The starting design was a 79-residue helical minibinder that laid its third helix across the β-strands of its target, a C-type lysozyme inhibitor domain-containing protein from Capnocytophaga.

Target sequence: MNKSKWNTQKIYSNTSFFLKGVTSLTLYNSGESKVYFRERTLEKGDYYLLEGDGTASDIDLEISFENGRGEAILDYRALQKCRTE

Starting design: SNKEDEMVERMLKKALAKRGGFSDKEAKEIWNENKDDVKEQFRKFEKRVKDAKKVIAAFLTMFQGLVDELAIAKQERDQ

Modelled complex:
């Protein structure tokens, strides 16, 4: 049986992807460039925190950087379609 | 650190009880199954940020995700 685990991904340039079944997500600006995400601007050292609401959600992520490059750390939990325990 | 480990354990067990409705026995079993992963994630957040409030907030966010994940899995088994 497979269980969801912490998923960590570093992002260095503008990227767009789709996550299924997300229960929580944080985005941390670990670099010097501003991070633009979901109409928010993250300065160096800022977190975006997406709390769960008791359900799993599909999330369309669009992450961009001032000048097109930077460093951000994405952490999330998501349900895997585990048919066995 | 032992002090941090005890703090992490208390935070998870509190979230399991309050948010997830898990019994103390269930929370103990869940802690034992997940403690290494949970402690490792706490240390990762701690290394990123010197601001203790930011670390706790990010970590609690991920805790709540774990609790929701386990609650959903329990509901799916019951259906």
């Amino acid at each position: 049986m497979n269980k969801s685990k912490w998923n960590t991904q570093k992002i260095y340039s503008n990227t767009s992807f789709f996550l299924k079944g997300v229960t929580s997500l944080t985005l941390y600006n670990s670099g010097e460039s501003k991070v633009y995400f979901r109409e928010r601007t993250l300065e160096k050292g800022d977190y975006y925190l997406l709390e769960g609401d008791g359900t799993a959600s599909d999330i369309d992520l669009e992450i961009s950087f001032e000048n097109g490059r930077g460093e951000a750390i994405l952490d999330y939990r998501a349900l895997q379609k585990c048919r066995t325990e | 650190s032992n002090k941090e480990d005890e703090m992490v354990e208390r935070m998870l067990k509190k979230a399991l009880a309050k948010r997830g409705g898990f019994s103390d026995k269930e929370a103990k079993e869940i802690w034992n199954e997940n403690k290494d992963d949970v402690k490792e994630q706490f240390r990762k957040f701690e290394k990123r940020v010197k601001d203790a409030k930011k670390v706790i907030a990010a970590f609690l966010t991920m805790f709540q995700g774990l609790v929701d994940e386990l609650a959903i899995a329990k509901q799916e088994r019951d259906q």

Helix 3 ran from the target's Asp46 and Tyr47 at one end, over Thr26 and Ser24, to Thr55 and Leu79 at the other. Helix 2 lay alongside, against the target's Trp6, Tyr28 and Asp75, while helix 1 reached the target backbone at Gly52. None of these binders was made or assayed; all structures and binding effects are predictions.

## Mutant 1: A15R

Ala15, on the binder's first helix, had no lasting contact with the target. In simulations of the complex, the A15R mutant was predicted to bind more favorably than the start, and it became the working design. The arginine formed a salt bridge with target Glu51, so the gain probably came from reaching a charge that alanine could not use.

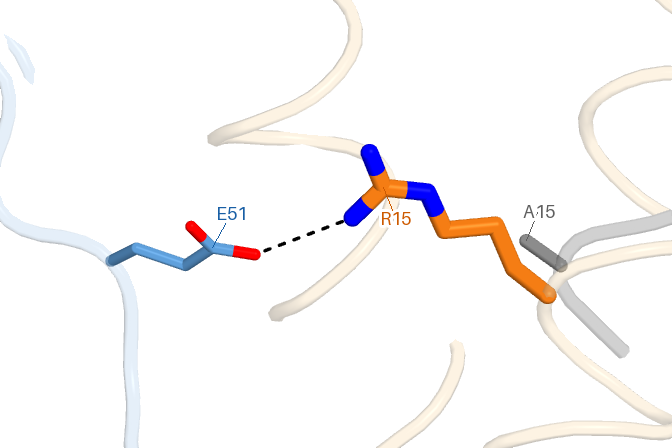
A15R beside target Glu51, with the old side chain in gray, the new one in orange and the target in blue. Each close-up shows one of several predicted models, with close polar atoms joined by dashes; the description keeps to bonds found in a majority of the models.

## Mutant 2: M62Q

The binder's Met62, midway along helix 3, rested against target Trp6, Thr26, Asp75 and Tyr76. The binder bearing M62Q was predicted to stick far worse than the working design, and no reliable placement emerged. Glutamine is about as long as methionine, but its polar amide was probably costly to bury.

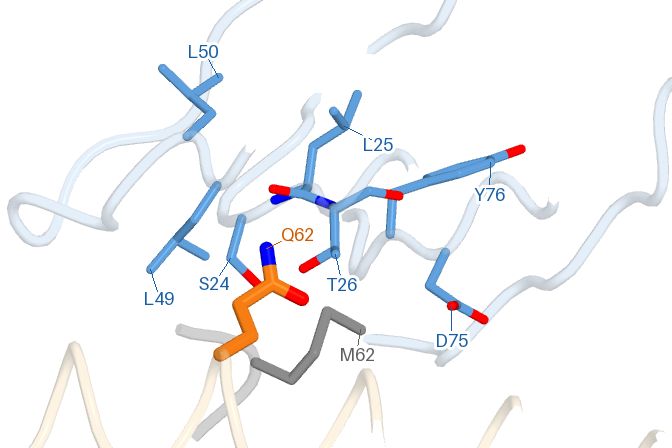
M62Q among target residues including Ser24, Thr26, Asp75 and Tyr76.

## Mutant 3: F63D

Next along the helix, Phe63 only grazed target Trp6. Modelled against the target, F63D showed a large loss in affinity, with no convincing bound arrangement. So marginal a contact hardly explained this; more likely, a charge in place of the ring upset the binder's own hydrophobic packing.

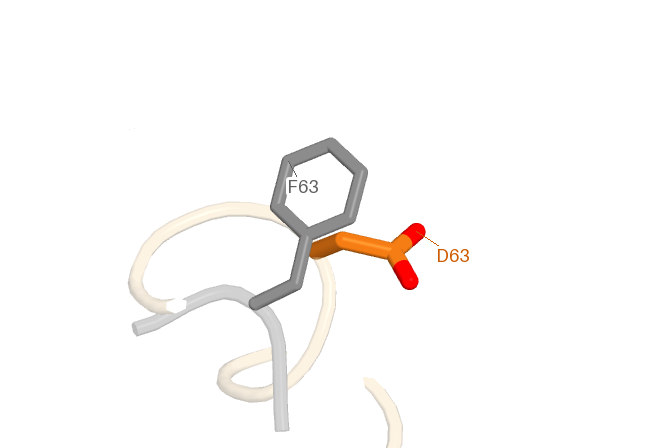
F63D, with no target residue near enough to be drawn.

## Mutant 4: T61F

The binder's Thr61 lay against target Thr26, Leu49 and Glu51, and its backbone hydrogen-bonded to target Ser24. Once T61F was introduced, the predicted interaction weakened sharply. The binder could not be placed with confidence, perhaps because a phenyl ring had no room where the helix ran close to the strands.

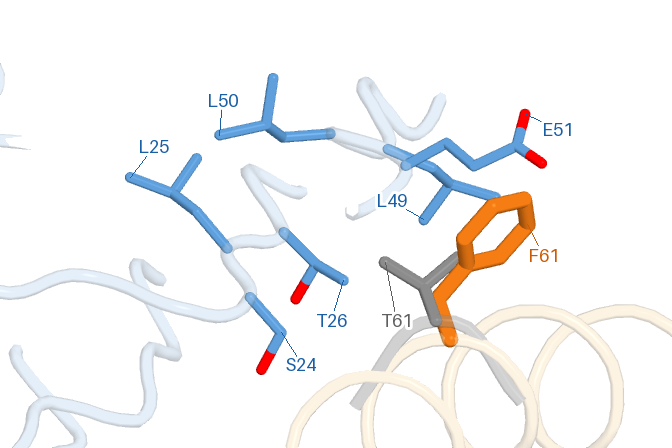
T61F with target Ser24, Thr26, Leu49, Glu51 and their neighbors.

## Mutant 5: I72Q

Toward the end of helix 3, Ile72 leaned on target Thr55. The I72Q mutant was predicted to bind less favorably than the working design. Glutamine found no steady partner, and hydrogen bonds from binder Arg19 and Gly65 disappeared, although binder Glu69 picked up target Lys3 and Ser4. A nonpolar contact seemed to help hold this end down.

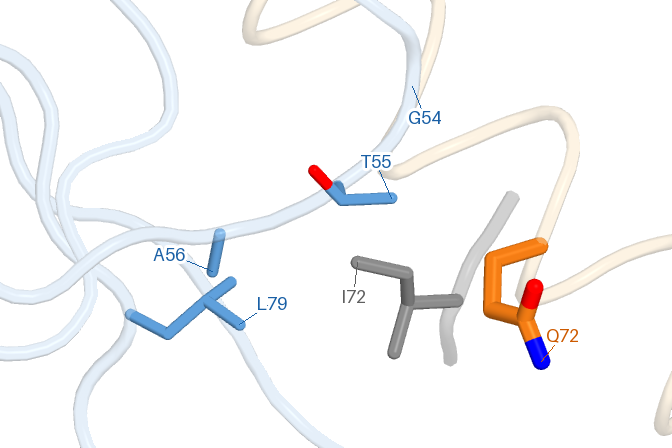
I72Q near target Gly54, Thr55, Ala56 and Leu79.

## Mutant 6: L66E

The binder's Leu66 lay against target Arg77. With L66E, the binder was expected to stick much worse, and its position became uncertain. Glutamate might in principle have paired with the arginine, but leucine probably supplied nonpolar cover that a carboxylate could not replace.

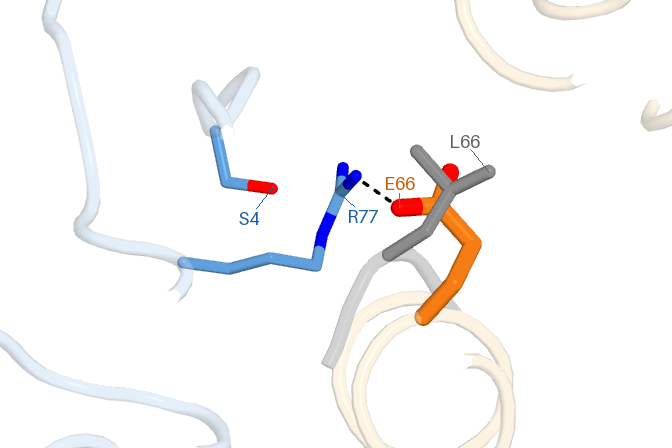
L66E beside target Ser4 and Arg77.

## Mutant 7: F45L

In the working design, Phe45 on helix 2 touched target Tyr47. For F45L, the calculation returned a large loss in predicted affinity and no dependable complex. In this sequence, the smaller leucine may have left a gap that the ring had filled.

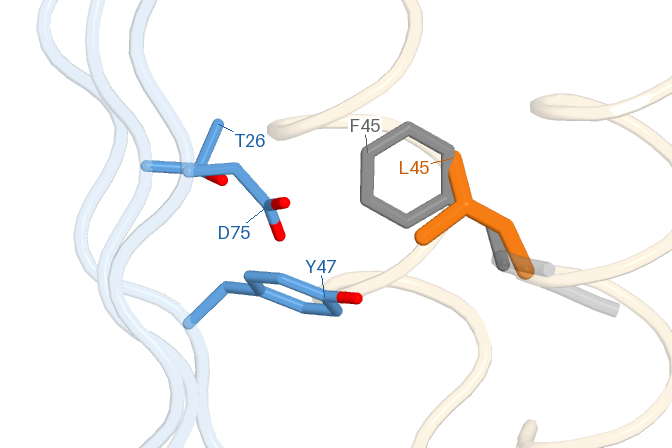
F45L laid onto the earlier design's pose, with target Thr26, Tyr47 and Asp75.

## Mutant 8: D37P+D68E

Asp37 on helix 2 brushed target Trp6 and Arg77, while Asp68 on helix 3 sat against target Gly54 and hydrogen-bonded to its backbone. With D37P+D68E in place, the modelled interaction weakened greatly, leaving no clear binding mode. Proline could have distorted helix 2, or the longer glutamate could have overshot its partner; the two effects were not separable.

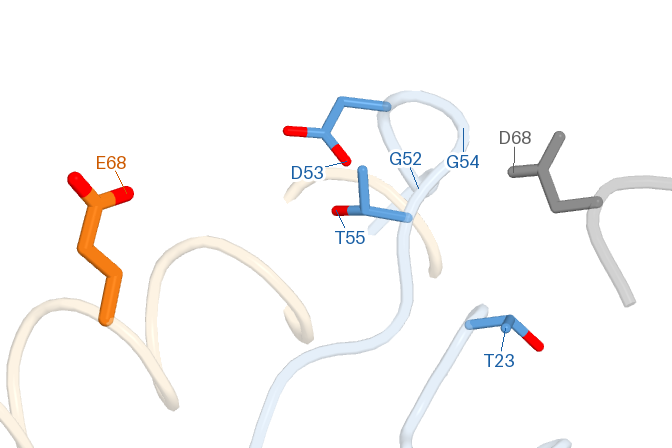
D68E laid onto the earlier design's pose, with target Thr23 and Gly52 through Thr55.

## Mutant 9: G65T

The binder's Gly65 made a backbone hydrogen bond to target Thr23. In the modelled complex, G65T bound far less favorably and could not be reliably positioned. Lacking a side chain, glycine presumably allowed a close approach that branched threonine obstructed.

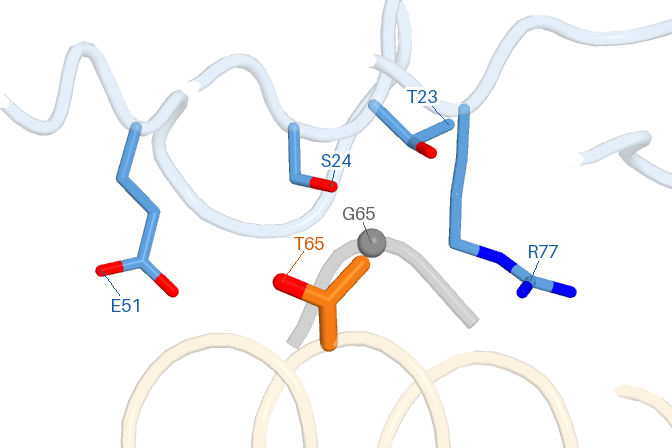
G65T among target Thr23, Ser24, Glu51 and Arg77.

## Mutant 10: F63I

The working design still carried only A15R, and its Phe63 skimmed target Trp6. The binder bearing F63I was predicted to stick better, and the mutation was kept. Isoleucine touched Trp6 just as lightly. Elsewhere, binder Arg48 gained a hydrogen bond to target Tyr47 and lost its backbone bond to target Tyr28, and binder Glu69 bonded to target Ser4. Taken with F63D, this suggested a position that needed a hydrophobic residue, whose shape tuned the interface indirectly.

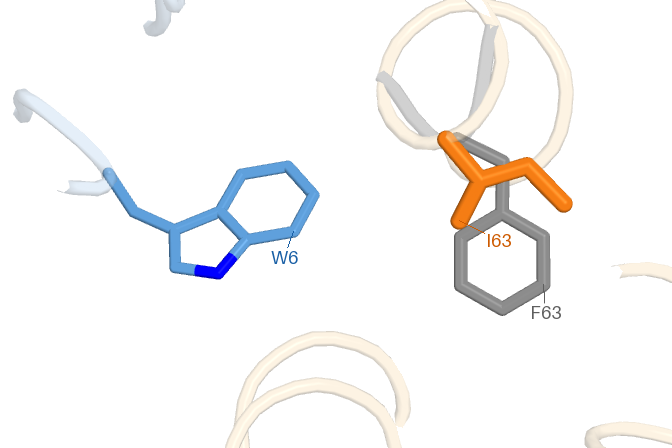
F63I beside target Trp6.

## Mutant 11: V49T

Val49, in the binder's loop between helices 2 and 3, rested on target Tyr28 and Tyr47. V49T gave a computed gain in affinity and joined the working design. Threonine only grazed Tyr28, but binder Arg48 recovered its backbone bond to that tyrosine, and binder Arg19 engaged target Gly54. Other contacts lapsed, including that of binder Phe45 with target Tyr47. A more polar loop may have let the binder settle differently, though the local contacts did not explain the gain.

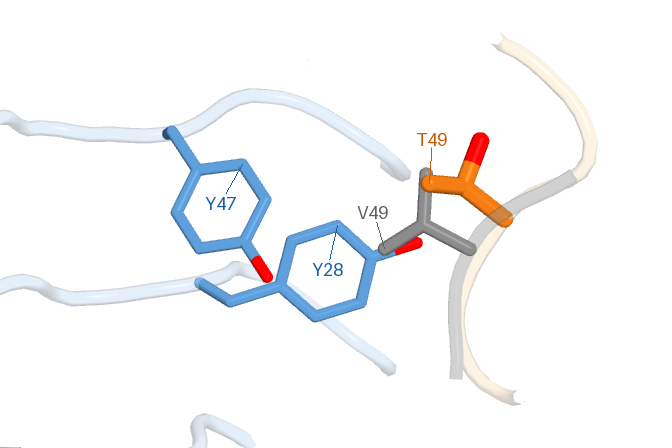
V49T beside target Tyr28 and Tyr47.

## Mutant 12: K54R

Early in helix 3, Lys54 hydrogen-bonded to the backbone of target Gly45, formed a salt bridge with target Asp46 and lay against target Tyr47. Once K54R was made, the predicted interaction weakened severely. The binder shifted, taking the arginine to target Tyr28, Ile73 and Asp75, and binder Gln41 left target Trp6. The charge was conserved, so the original site probably suited lysine's compact amine better than a broad guanidinium group.

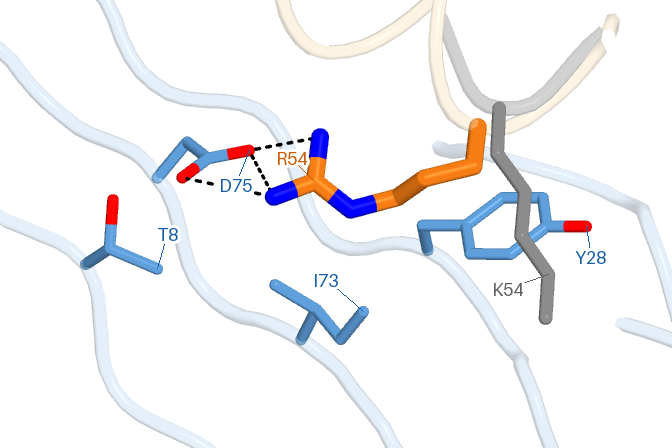
K54R with the old binder laid onto the new pose, showing target Thr8, Tyr28, Ile73 and Asp75.

## Mutant 13: R19L

From helix 1, Arg19 touched target Gly54 and hydrogen-bonded to its backbone. In the predicted complex, R19L bound much less favorably than the working design. Leucine made no persistent contact, and binder Lys54 lost its packing against target Tyr47. A shorter side chain with no hydrogen-bond donor apparently could not tether helix 1 to the target loop.

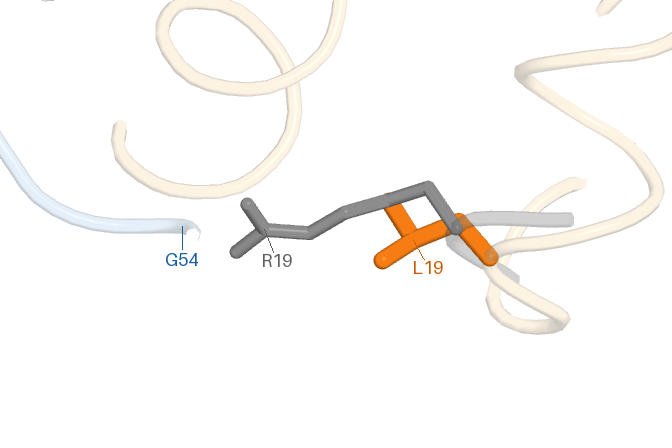
R19L beside target Gly54.

## Mutant 14: D37F

The binder's Asp37 now made only glancing contact with target Trp6. Carrying D37F, the binder was predicted to stick worse. The ring did settle against Trp6, and binder Lys44 gained target Thr8 and Asp75, but binder Arg19 released target Gly54 and binder Asp68 left target Thr23. Contacts gained on one side may have come at the expense of more valuable ones on the other.

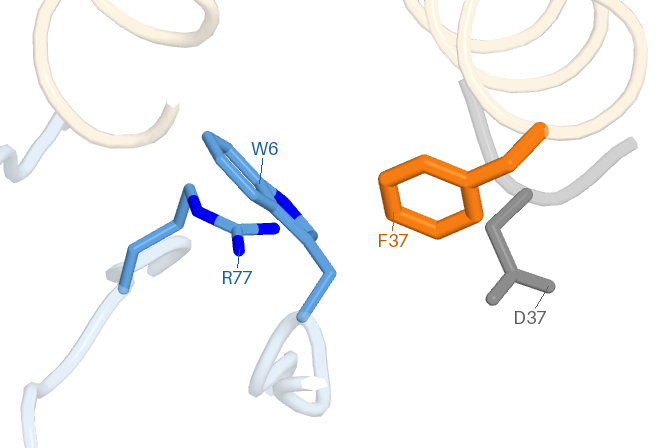
D37F with target Trp6 and Arg77.

## Mutant 15: L16I+F45L

Leu16 on helix 1 had no regular target contact, and binder Phe45 by now only brushed target Thr26, Tyr47 and Asp75. Modelled against the target, L16I+F45L gained affinity, and both mutations were carried forward. Binder Ile16 still had no steady partner, and Leu45 just reached target Tyr47. Binder Leu66 gained target Trp6 and binder Glu69 regained target Ser4, while binder Met62 lost target Ser24 and Tyr76.

F45L alone had fared very badly, but that was before F63I and V49T. The ring may since have become dispensable, or L16I may have compensated within the binder, so neither mutation could be credited alone.

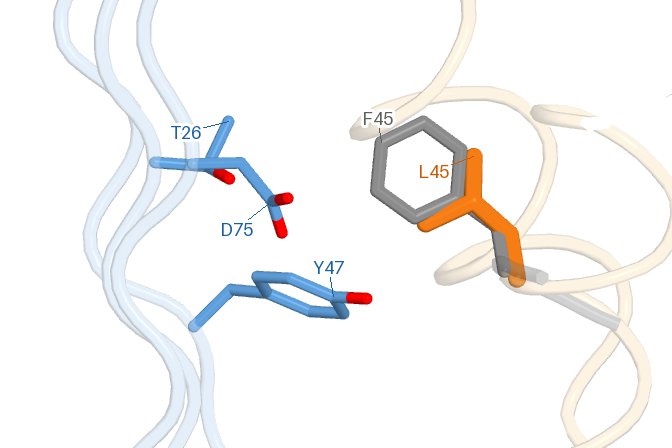
F45L with target Thr26, Tyr47 and Asp75.

## Mutant 16: K54R

In the updated working design, Lys54 still held target Gly45, Asp46 and Tyr47. When K54R was introduced here, the computed interaction again weakened greatly, this time with no trustworthy placement at all. That reinforced the inference that shape mattered as well as charge.

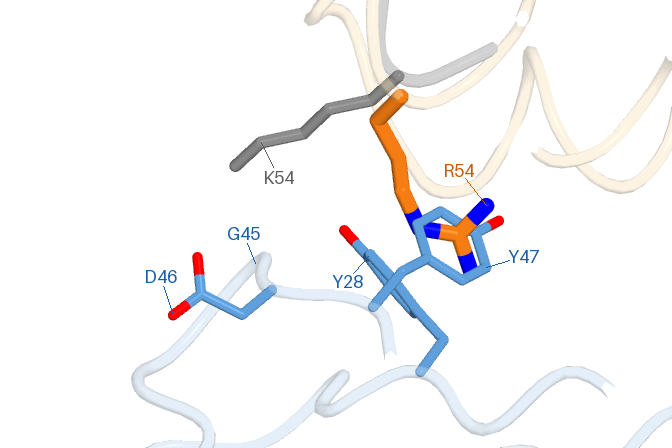
K54R laid onto the earlier design's pose, with target Tyr28, Gly45, Asp46 and Tyr47.

## Mutant 17: R48Y+E69Q

The binder's Arg48 formed a salt bridge with target Asp75, hydrogen-bonded to target Tyr28 and Tyr47, and lay against target Tyr28 and Ile73. Its Glu69 paired with target Arg77 and bonded to target Ser4. In simulations, R48Y+E69Q was predicted to bind far less favorably, with no well-defined complex. Removing the charges behind both salt bridges was a plausible cause, though each mutation's share was unknown.

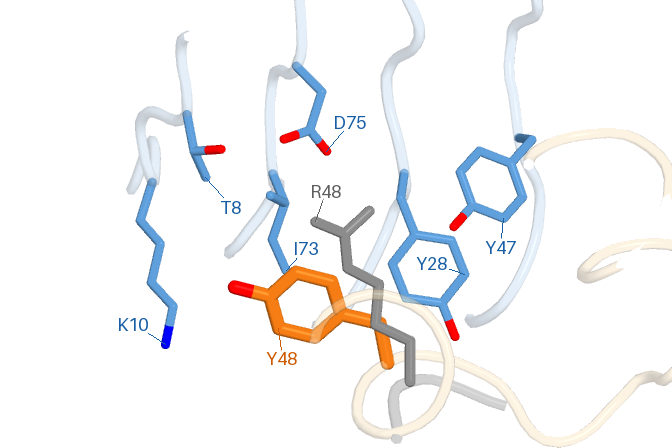
R48Y laid onto the earlier design's pose, with target residues including Tyr28, Tyr47, Ile73 and Asp75.

## Mutant 18: G65H

The backbone of binder Gly65 was still bonded to target Thr23. The binder bearing G65H was predicted to stick far worse than the working design, and its placement was unresolved. As with threonine, the simplest reading was a lack of room for the side chain.

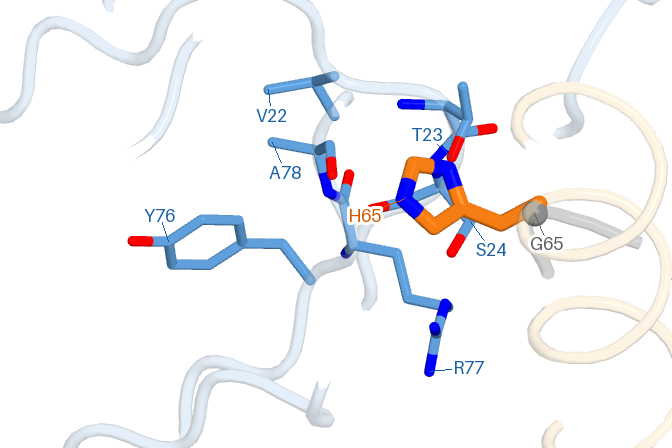
G65H laid onto the earlier design's pose, with target residues including Thr23, Ser24, Tyr76 and Arg77.

## The best design and what the target favored

Mutant 15 ranked highest. It carried A15R+L16I+F45L+V49T+F63I and was predicted to bind far better than the start, with a confidently modelled interface.

Final design: SNKEDEMVERMLKKRIAKRGGFSDKEAKEIWNENKDDVKEQFRKLEKRTKDAKKVIAAFLTMIQGLVDELAIAKQERDQ

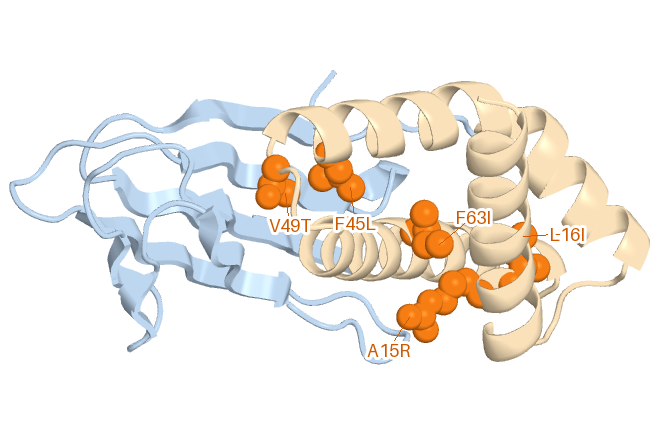
The whole final complex, with the target in pale blue, the binder in pale orange and the side chains that differ from the start as orange spheres.

The predictions favored a binder whose third helix lay close against the target's strands, with a compact threonine at 61 over target Thr26 and a glycine at 65 beside target Thr23. Nonpolar side chains completed that face: Met62 against target Trp6, Thr26 and Asp75, Leu66 against target Trp6 and Arg77, and Ile72 against target Thr55 and Leu79.

Around this center they favored long, basic side chains: lysine at 54 for target Gly45 and Asp46, arginine at 19 for the backbone of target Gly54, and arginine at 15, although its salt bridge to target Glu51 was not among the final contacts. The binder's Arg48, Asp68 and Glu69 met target Asp75, Gly54 and Arg77 respectively and looked worth keeping, but each was changed only in a double mutant. At the margins, the models preferred hydrophobic isoleucine at 63 and threonine at 49, while the value of leucine at 45 depended on the surrounding sequence.

The predictions argued against bulk at binder positions 61 and 65, polar or charged replacements at 62, 63, 66 and 72, leucine at 19, an aromatic ring at 37, and even the seemingly conservative arginine at 54.